The target was a putative crossover junction endodeoxyribonuclease from Prokaryotic dsDNA virus sp.

Target sequence: MSKVLRIDCPVVVLIPRKTKEPKKFRVNLNYTNNAHYLEYNKAKKLFKDMVEQILKDTGQDHIKFTKPVDVTAKLYKQSRRRSDKHNFIAANTKFLYDALTELGVLIDDNDDYVKMEVLHETEVDKDNPRVSYVFTERDEV

Starting minibinder sequence: DLENLPFEEQEKEYLRLASNAKSITELSYVVSRVGRAYEKNKDSGSPDAAKFLELFMRLASKYMAAKEQ

In silico complex, binder last:
């Protein structure tokens, strides 16, 4: 029986601040490539915590892949404004794979354990921008 | 002192503050306060940490949706 994990990940991480608005950490390559090291690490850690909580809330915190997986990703944009979906998905996927590996959900995210990666056509969802993933464990003999 | 109350009482107050926020800026301050409450509870090993994270994620989503308008 093949294991399947489904998770929706945020495209912005809000970093709390004492007396100011939270800092918006945009999970896309343009932002992450230019972010200060401490901010980057804080955002990655908070993103991992959110992933762990989402898995618990959706009853998927017991899933551990022991075989290679295939992955699909679909970006839901906040607006119809043109954007490079690869900048969003690449950064979001890196944060997610690092989180899932650290949580023991994936053994590793190299070519041995993540096989097929498919990017779906983008869609607009103004109220819930996200990247939606499906991980499917392969049935290997 | 709000921080000394059981989680359910803190949650009730944070939801009240978010509902009564007169501006996106006021809402953002509530989001930050809840996020910091999460950090404090996580750092202290409190069993309430997960509950504060859930509340934080809920209010963050409300804040992000409001900024679009």
């Amino acid at each position: 029986m093949s294991k399947v994990l489904r998770i929706d990940c945020p495209v912005v991480v809000l970093i709390p601040r004492k007396t100011k608005e939270p800092k918006k950490f945009r999970v896309n390559l343009n932002y992450t490539n230019n972010a200060h090291y401490l901010e980057y690490n804080k955002a990655k850690k908070l993103f991992k915590d959110m992933v762990e909580q989402i898995l618990k809330d959706t009853g998927q915190d017991h899933i551990k892949f022991t075989k290679p997986v295939d992955v699909t990703a679909k970006l839901y944009k906040q607006s119809r404004r043109r954007s490079d979906k690869h900048n969003f998905i690449a950064a979001n996927t890196k944060f997610l794979y690092d989180a899932l590996t650290e949580l023991g959900v994936l053994i590793d995210d190299n070519d041995d354990y993540v096989k097929m990666e498919v990017l779906h056509e983008t869609e607009v969802d103004k109220d819930n921008p996200r990247v939606s993933y499906v991980f499917t464990e392969r049935d290997e003999v | 002192d709000l921080e000394n109350l059981p989680f359910e009482e803190q949650e009730k107050e944070y939801l009240r503050l978010a509902s009564n926020a007169k501006s996106i800026t006021e809402l953002s301050y509530v989001v930050s306060r809840v996020g910091r409450a999460y950090e404090k509870n996580k750092d202290s090993g409190s069993p309430d940490a997960a509950k504060f994270l859930e509340l934080f994620m809920r209010l963050a989503s409300k804040y992000m949706a409001a900024k679009e308008q």

All structures and binding effects described here were predicted by computation rather than measured in a laboratory.

In round 1, the binder edits Y29K, A50S and E54N gave a higher predicted affinity, and the variant replaced the starting design as the baseline. On binder helix 3, E54 had sat close to the like-charged target D57, whereas N54 hydrogen-bonded to it. Relief of that repulsion was a plausible cause, although no edit was tested alone. On helix 2, K29 gave up the tyrosine's packing against target K20 and E21. Position 50 only grazed target Q53, before and after.

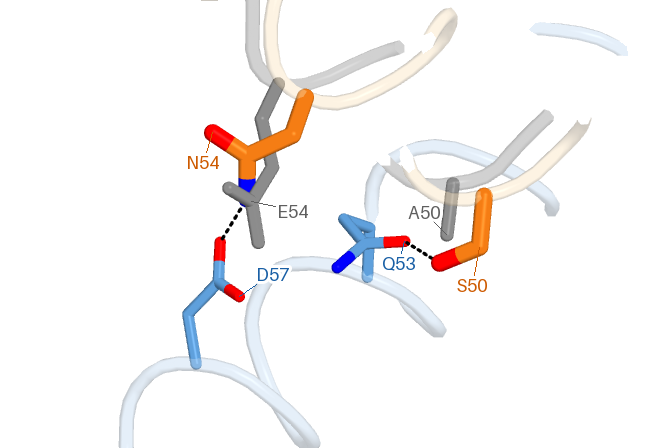
Binder edits E54N and A50S beside target Q53 and D57, with old side chains gray, new ones orange and target residues blue. These views use one predicted model apiece and draw its polar contacts as dashes; the description keeps to bonds found in a majority of the models.

Round 2 combined E39Y, K42Y and Y63I, and ranked far worse than the baseline. No reliable pose emerged, so the new contacts were unknown. The edits removed the groups behind two salt bridges, binder E39 to target K42 and binder K42 to target D49, along with the Y63 hydrogen bond to target E21. Any of these losses could have contributed.

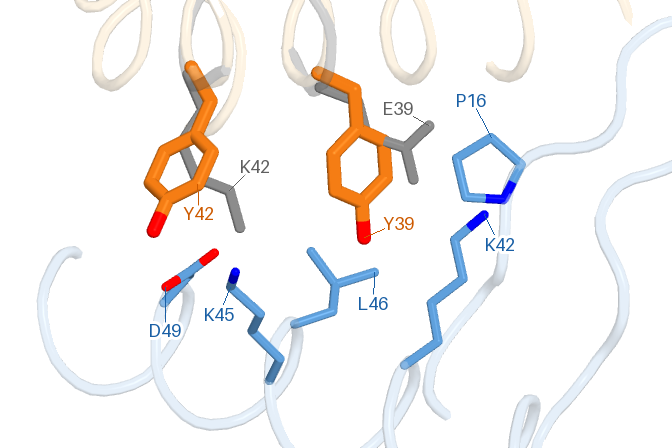
E39Y and K42Y, laid onto the earlier design's pose, near target P16, K42, K45, L46 and D49.

Computed binding went down sharply with R36Q and S50T in round 3. Binder R36 had hydrogen-bonded to the backbone of target R17 and packed against K18; the shorter glutamine kept only the packing. The salt bridge from binder E39 to target K42 also disappeared, while T50 lay at the fringe of target Q53 and K56. The lost polar contacts may have mattered, but the two edits could not be separated.

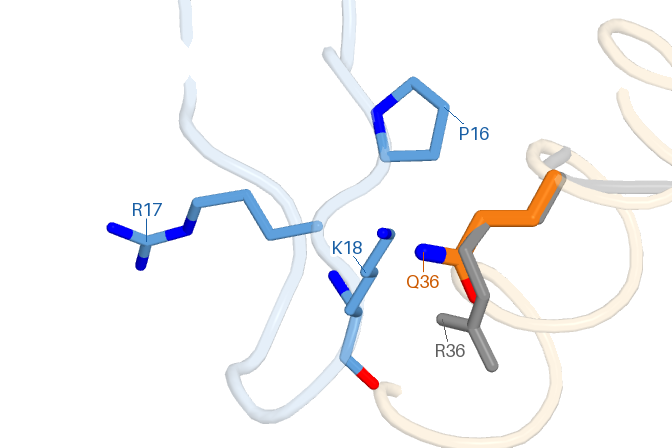
R36Q beside target P16, R17 and K18.

Round 4 introduced V31S and M64A, and predicted affinity was much lower. The variant could not be placed on the target with confidence. In the baseline, binder V31 rested on target P22, and M64 on the strand residues L14 and K24. Serine is polar and alanine has little reach, so the pair probably removed useful nonpolar packing.

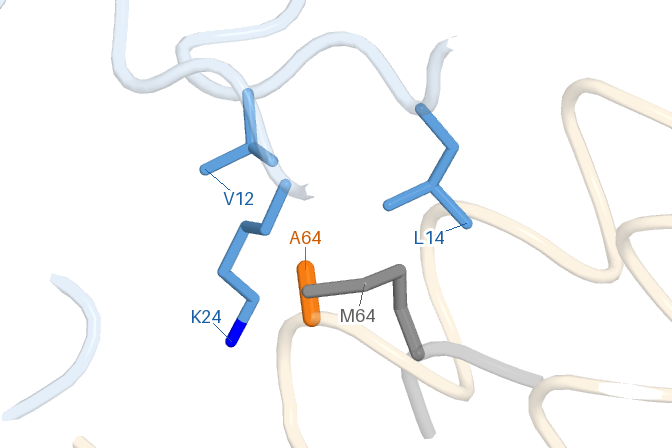
M64A facing target V12, L14 and K24.

R36Q returned in round 5 alongside L53I, and the design ranked worse. This time Q36 kept the hydrogen bond to the target R17 backbone, so loss of that bond could not account for both glutamine variants. Like leucine, I53 packed against target D49, M50 and Q53. Binder F56 traded target P16 for L46, and binder K67 lost its packing on target K24. The branched isoleucine may have shifted the fit of helix 3, but the contacts gave no clear answer.

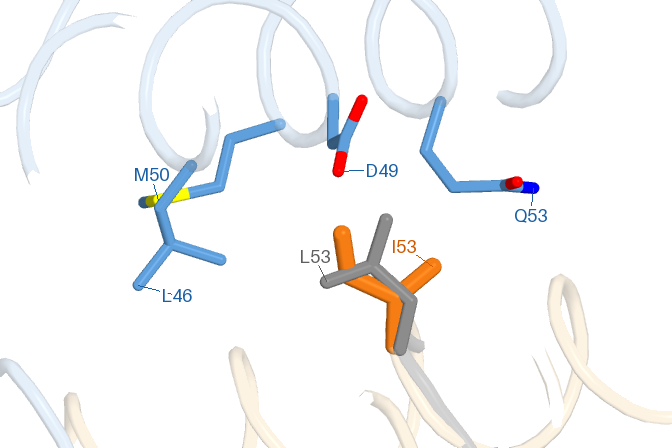
L53I among target L46, D49, M50 and Q53.

With N54R and A65R in round 6, computed binding went up, and both edits entered the baseline. The hydrogen bond from binder position 54 to target D57 became a salt bridge. R65 reached target D127, where alanine had made no lasting contact, and binder M57 regained packing against target I54. Position 54 had now gone from acidic to neutral to basic with a predicted gain at each step, consistent with charge complementarity, though other edits accompanied both steps.

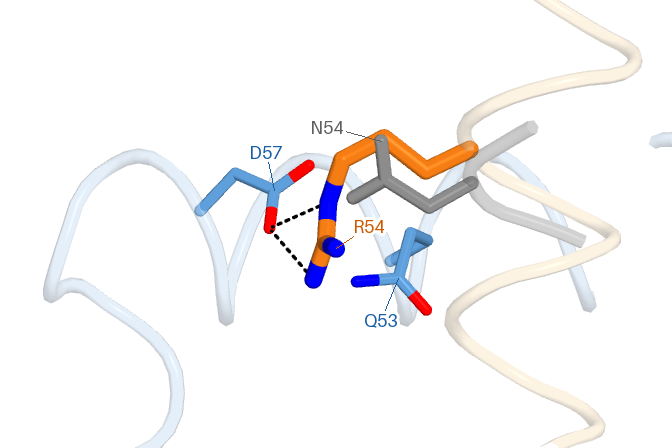
N54R beside target Q53 and D57.

Round 7 paired S28G with R36Y, ranked better, and became the new baseline. Y36 spread across target P16, R17 and K18, hydrogen-bonding to the backbone of K18 where arginine had bonded to that of R17. G28 gave up the serine's packing on target E21 and only skimmed the loop. Meanwhile, binder K29 gained contact with target T19 and K20, and binder S32 with P16. Together, the edits appeared to let helix 2 settle more fully against this loop.

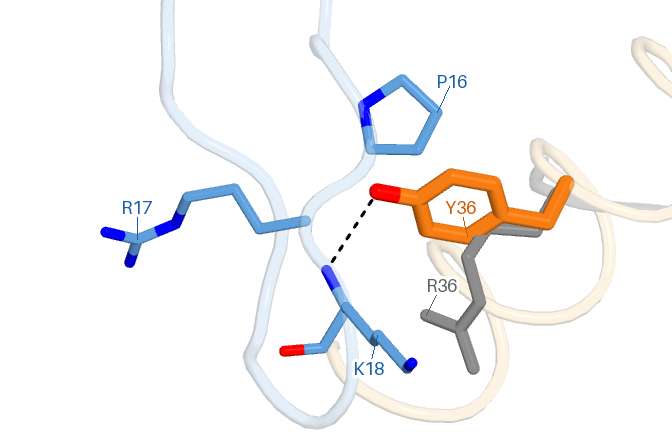
R36Y along target P16, R17 and K18.

Predicted affinity was essentially unchanged by R33Y and E39L in round 8, and the baseline was kept. Neither binder position had a persistent target contact by then, and the replacements merely brushed target K18 and P16, respectively. Binder T25 gained a hydrogen bond to target E21, while Y36 lost its bond to the target K18 backbone, changes that may have offset each other.

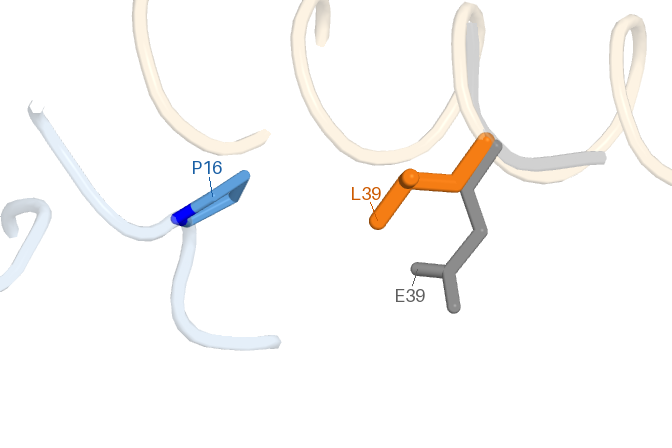
E39L near target P16.

In round 9, T25K and M64L ranked level with the baseline. K25 packed against target E21, which threonine had scarcely reached, but formed no salt bridge. L64 covered target V12, L14 and K24 just as methionine had, suggesting that another sizable hydrophobic side chain could serve this patch.

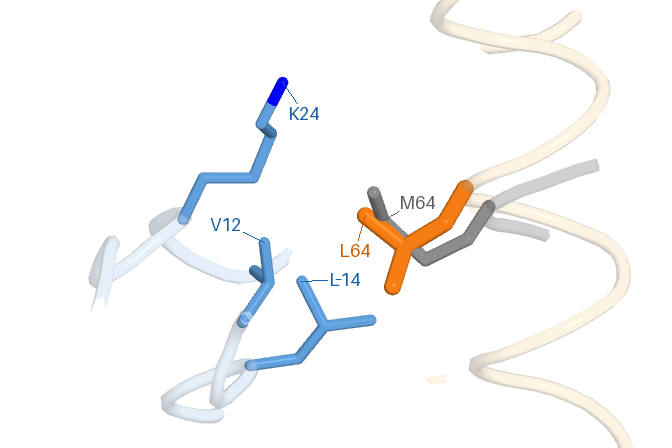
M64L against target V12, L14 and K24.

Round 10 tested K12R, T25K and F52L, and computed binding held steady. Binder positions 12 and 52, on helices 1 and 3, had no consistent target contact with either side chain. K25 again leaned on target E21, while binder K29 lost touch with target T19.

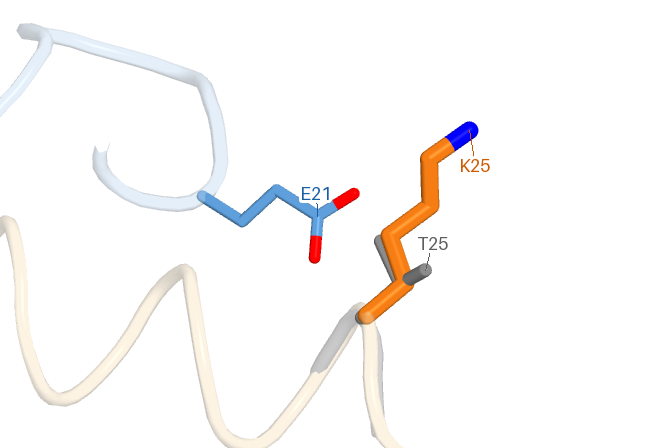
T25K beside target E21.

Combining T25K with E39L in round 11 left the ranking about the same. K25 met target E21 and L39 grazed target P16, as they had before. Binder K29 lost target T19, and Y36 lost its hydrogen bond to the target K18 backbone. That bond had now vanished twice with no evident net cost.

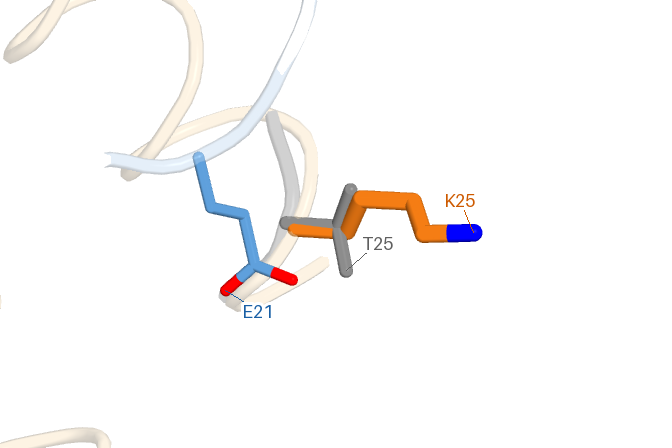
T25K and the target loop residue E21.

For G28N and Y63R in round 12, predicted affinity was lower. Binder Y63 had packed against target L14, E21 and P22 and hydrogen-bonded to E21. Arginine retained only L14 and brought a positive charge close to target K24. N28 added a hydrogen bond to target E21 and packing on E21 and P22, but binder K29 and S32 lost the contacts acquired in round 7. Charge repulsion, crowding of the loop, or both could have been responsible.

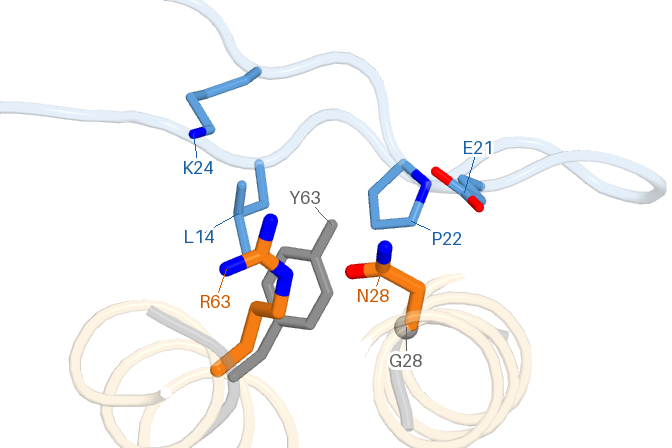
Y63R and G28N with target L14, E21, P22 and K24.

Round 13 brought F7Y, I24V and R33Y, with no appreciable change in computed binding. All three lay outside the main interface: binder position 7 had no stable target contact, V24 skimmed target E21 as isoleucine had, and Y33 just reached target T19. Binder T25 again picked up a hydrogen bond to target E21 without a net benefit.

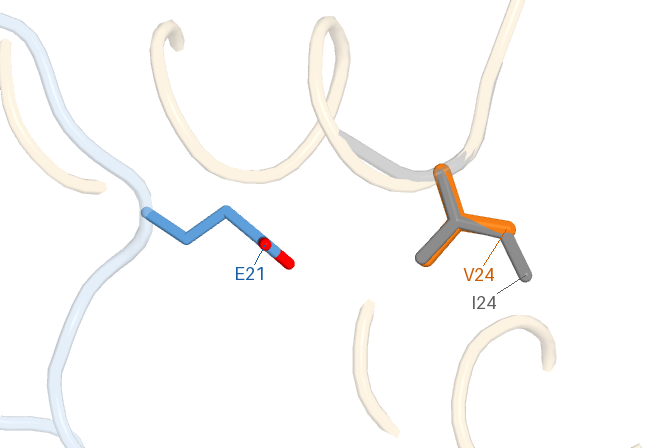
I24V near target E21.

The round 14 variant, carrying T25K, R33Y and S61K, ranked alongside the baseline. K25 packed on target E21, Y33 brushed target T19, and K61 extended to the edge of target D127 and N128. Binder R65 also hydrogen-bonded to the target D127 backbone. These peripheral contacts were probably too exposed to solvent to add much.

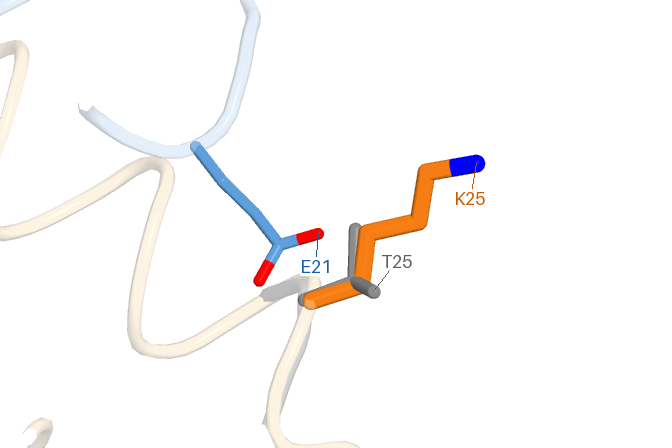
T25K shown with target E21.

I24R and S32D in round 15 left predicted affinity about where it was. Binder S32 had hydrogen-bonded to the backbone of both target R17 and K20. Aspartate kept only the R17 bond but packed more widely, on target P16, R17, E21 and P22. Binder R24 approached the like-charged target K24, and binder K67 lost its salt bridge to target E21. Gains and losses may have balanced.

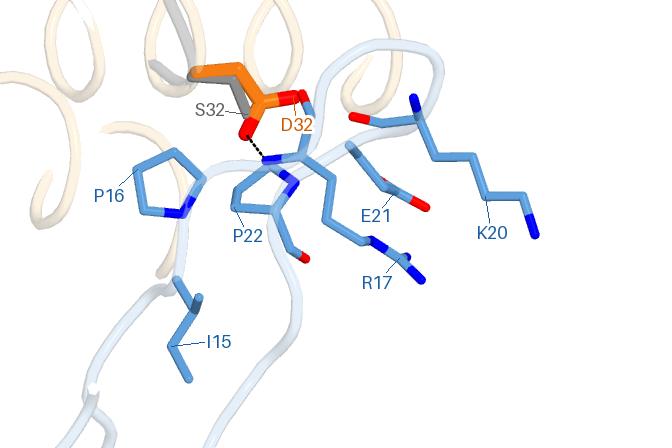
S32D among target I15, P16, R17, K20, E21 and P22.

Computed binding also stayed level in round 16, with Y36V and M64I. V36 made only glancing contact with target P16, R17 and K18, while I64 held target V12 and L14 but not K24. Binder E39 recovered its salt bridge to target K42, perhaps in compensation, and binder V31 slipped off target P22. The contacts did not fully explain this tolerance, which argued against crediting the tyrosine alone for round 7.

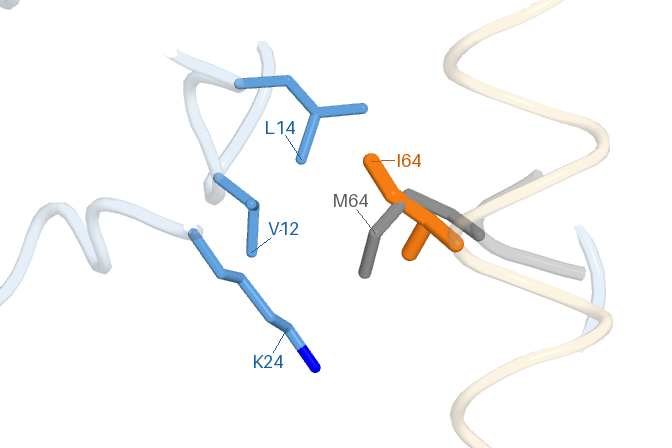
M64I against target V12, L14 and K24.

In round 17, T25K, A37V and A60S ranked much like the baseline. K25 hardly reached target E21 this time, and binder position 37 remained without a regular target contact. S60 sat on target L14 as alanine had, suggesting that a small side chain fitted there even with a hydroxyl group.

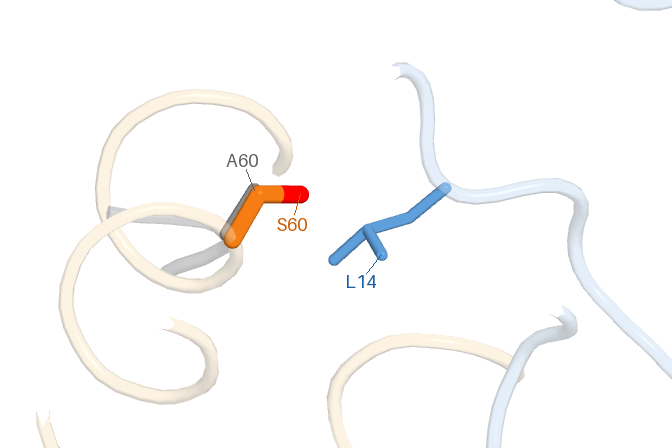
A60S facing target L14.

Round 18 applied Y36F and K67H, and predicted affinity was again about the same. Lacking the hydroxyl, F36 lost the hydrogen bond to the target K18 backbone but preserved the packing on P16, R17 and K18. At binder position 67, a salt bridge to target E21 gave way to a hydrogen bond to target K24. Neither original polar contact appeared essential.

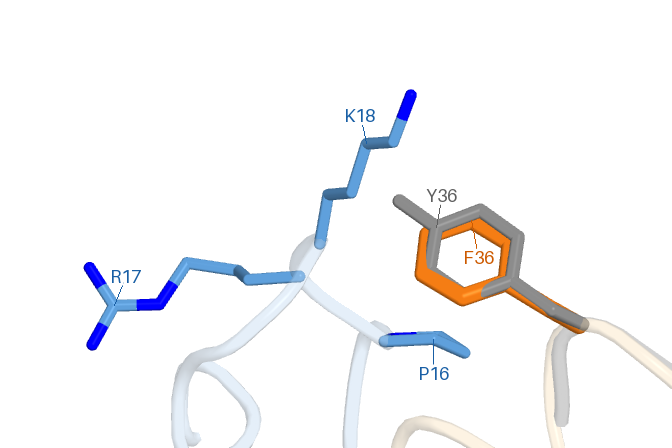
Y36F along target P16, R17 and K18.

The best design overall was the round 7 baseline, which ranked far better than the start and had a confidently predicted interface. It differed from the start by S28G, Y29K, R36Y, A50S, E54R and A65R.

Final sequence: DLENLPFEEQEKEYLRLASNAKSITELGKVVSRVGYAYEKNKDSGSPDASKFLRLFMRLASKYMRAKEQ

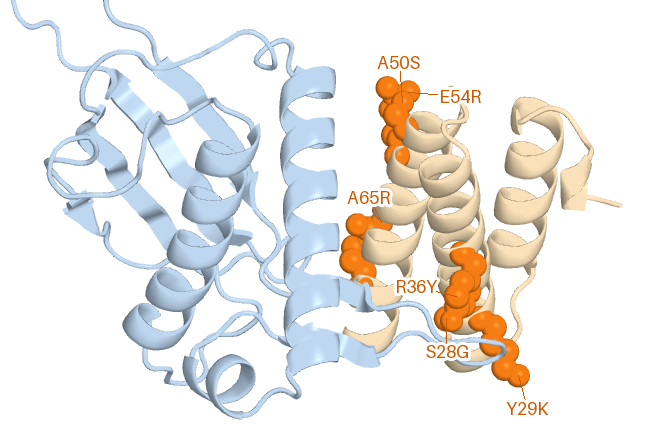
The final complex, with the target pale blue, the binder pale orange and side chains that differ from the start as orange spheres.

Taken together, the predictions favored a binder whose helix 3 presented a nonpolar face to the target. Binder L53 and M57 covered target M50 and Q53, F56 spanned target L14, P16 and L46, and a small residue at 60 sat over target L14. Position 64 suited methionine, leucine or isoleucine against target V12 and L14. Tyrosine at 63 linked target L14 to E21 and P22, and both variants that replaced it ranked lower.

The favored charges complemented the acidic side of the target helix, with binder R54 facing target D57, and binder K42 and Y38 engaging target D49. Along the target loop from P16 to P22, the predictions favored a close approach by helix 2, with glycine at 28, K29 and V31 packing on the loop, and S32 hydrogen-bonding to its backbone. Position 36 accepted tyrosine, phenylalanine or valine, while edits at peripheral positions such as 25 and 33 brought no predicted gain.

The features to avoid, each inferred from edits made in combination, were an acid at binder position 54, glutamine at 36, arginine at 63 together with asparagine at 28, shrinking 31 and 64 together, and removing the polar groups at 39, 42 and 63 at once.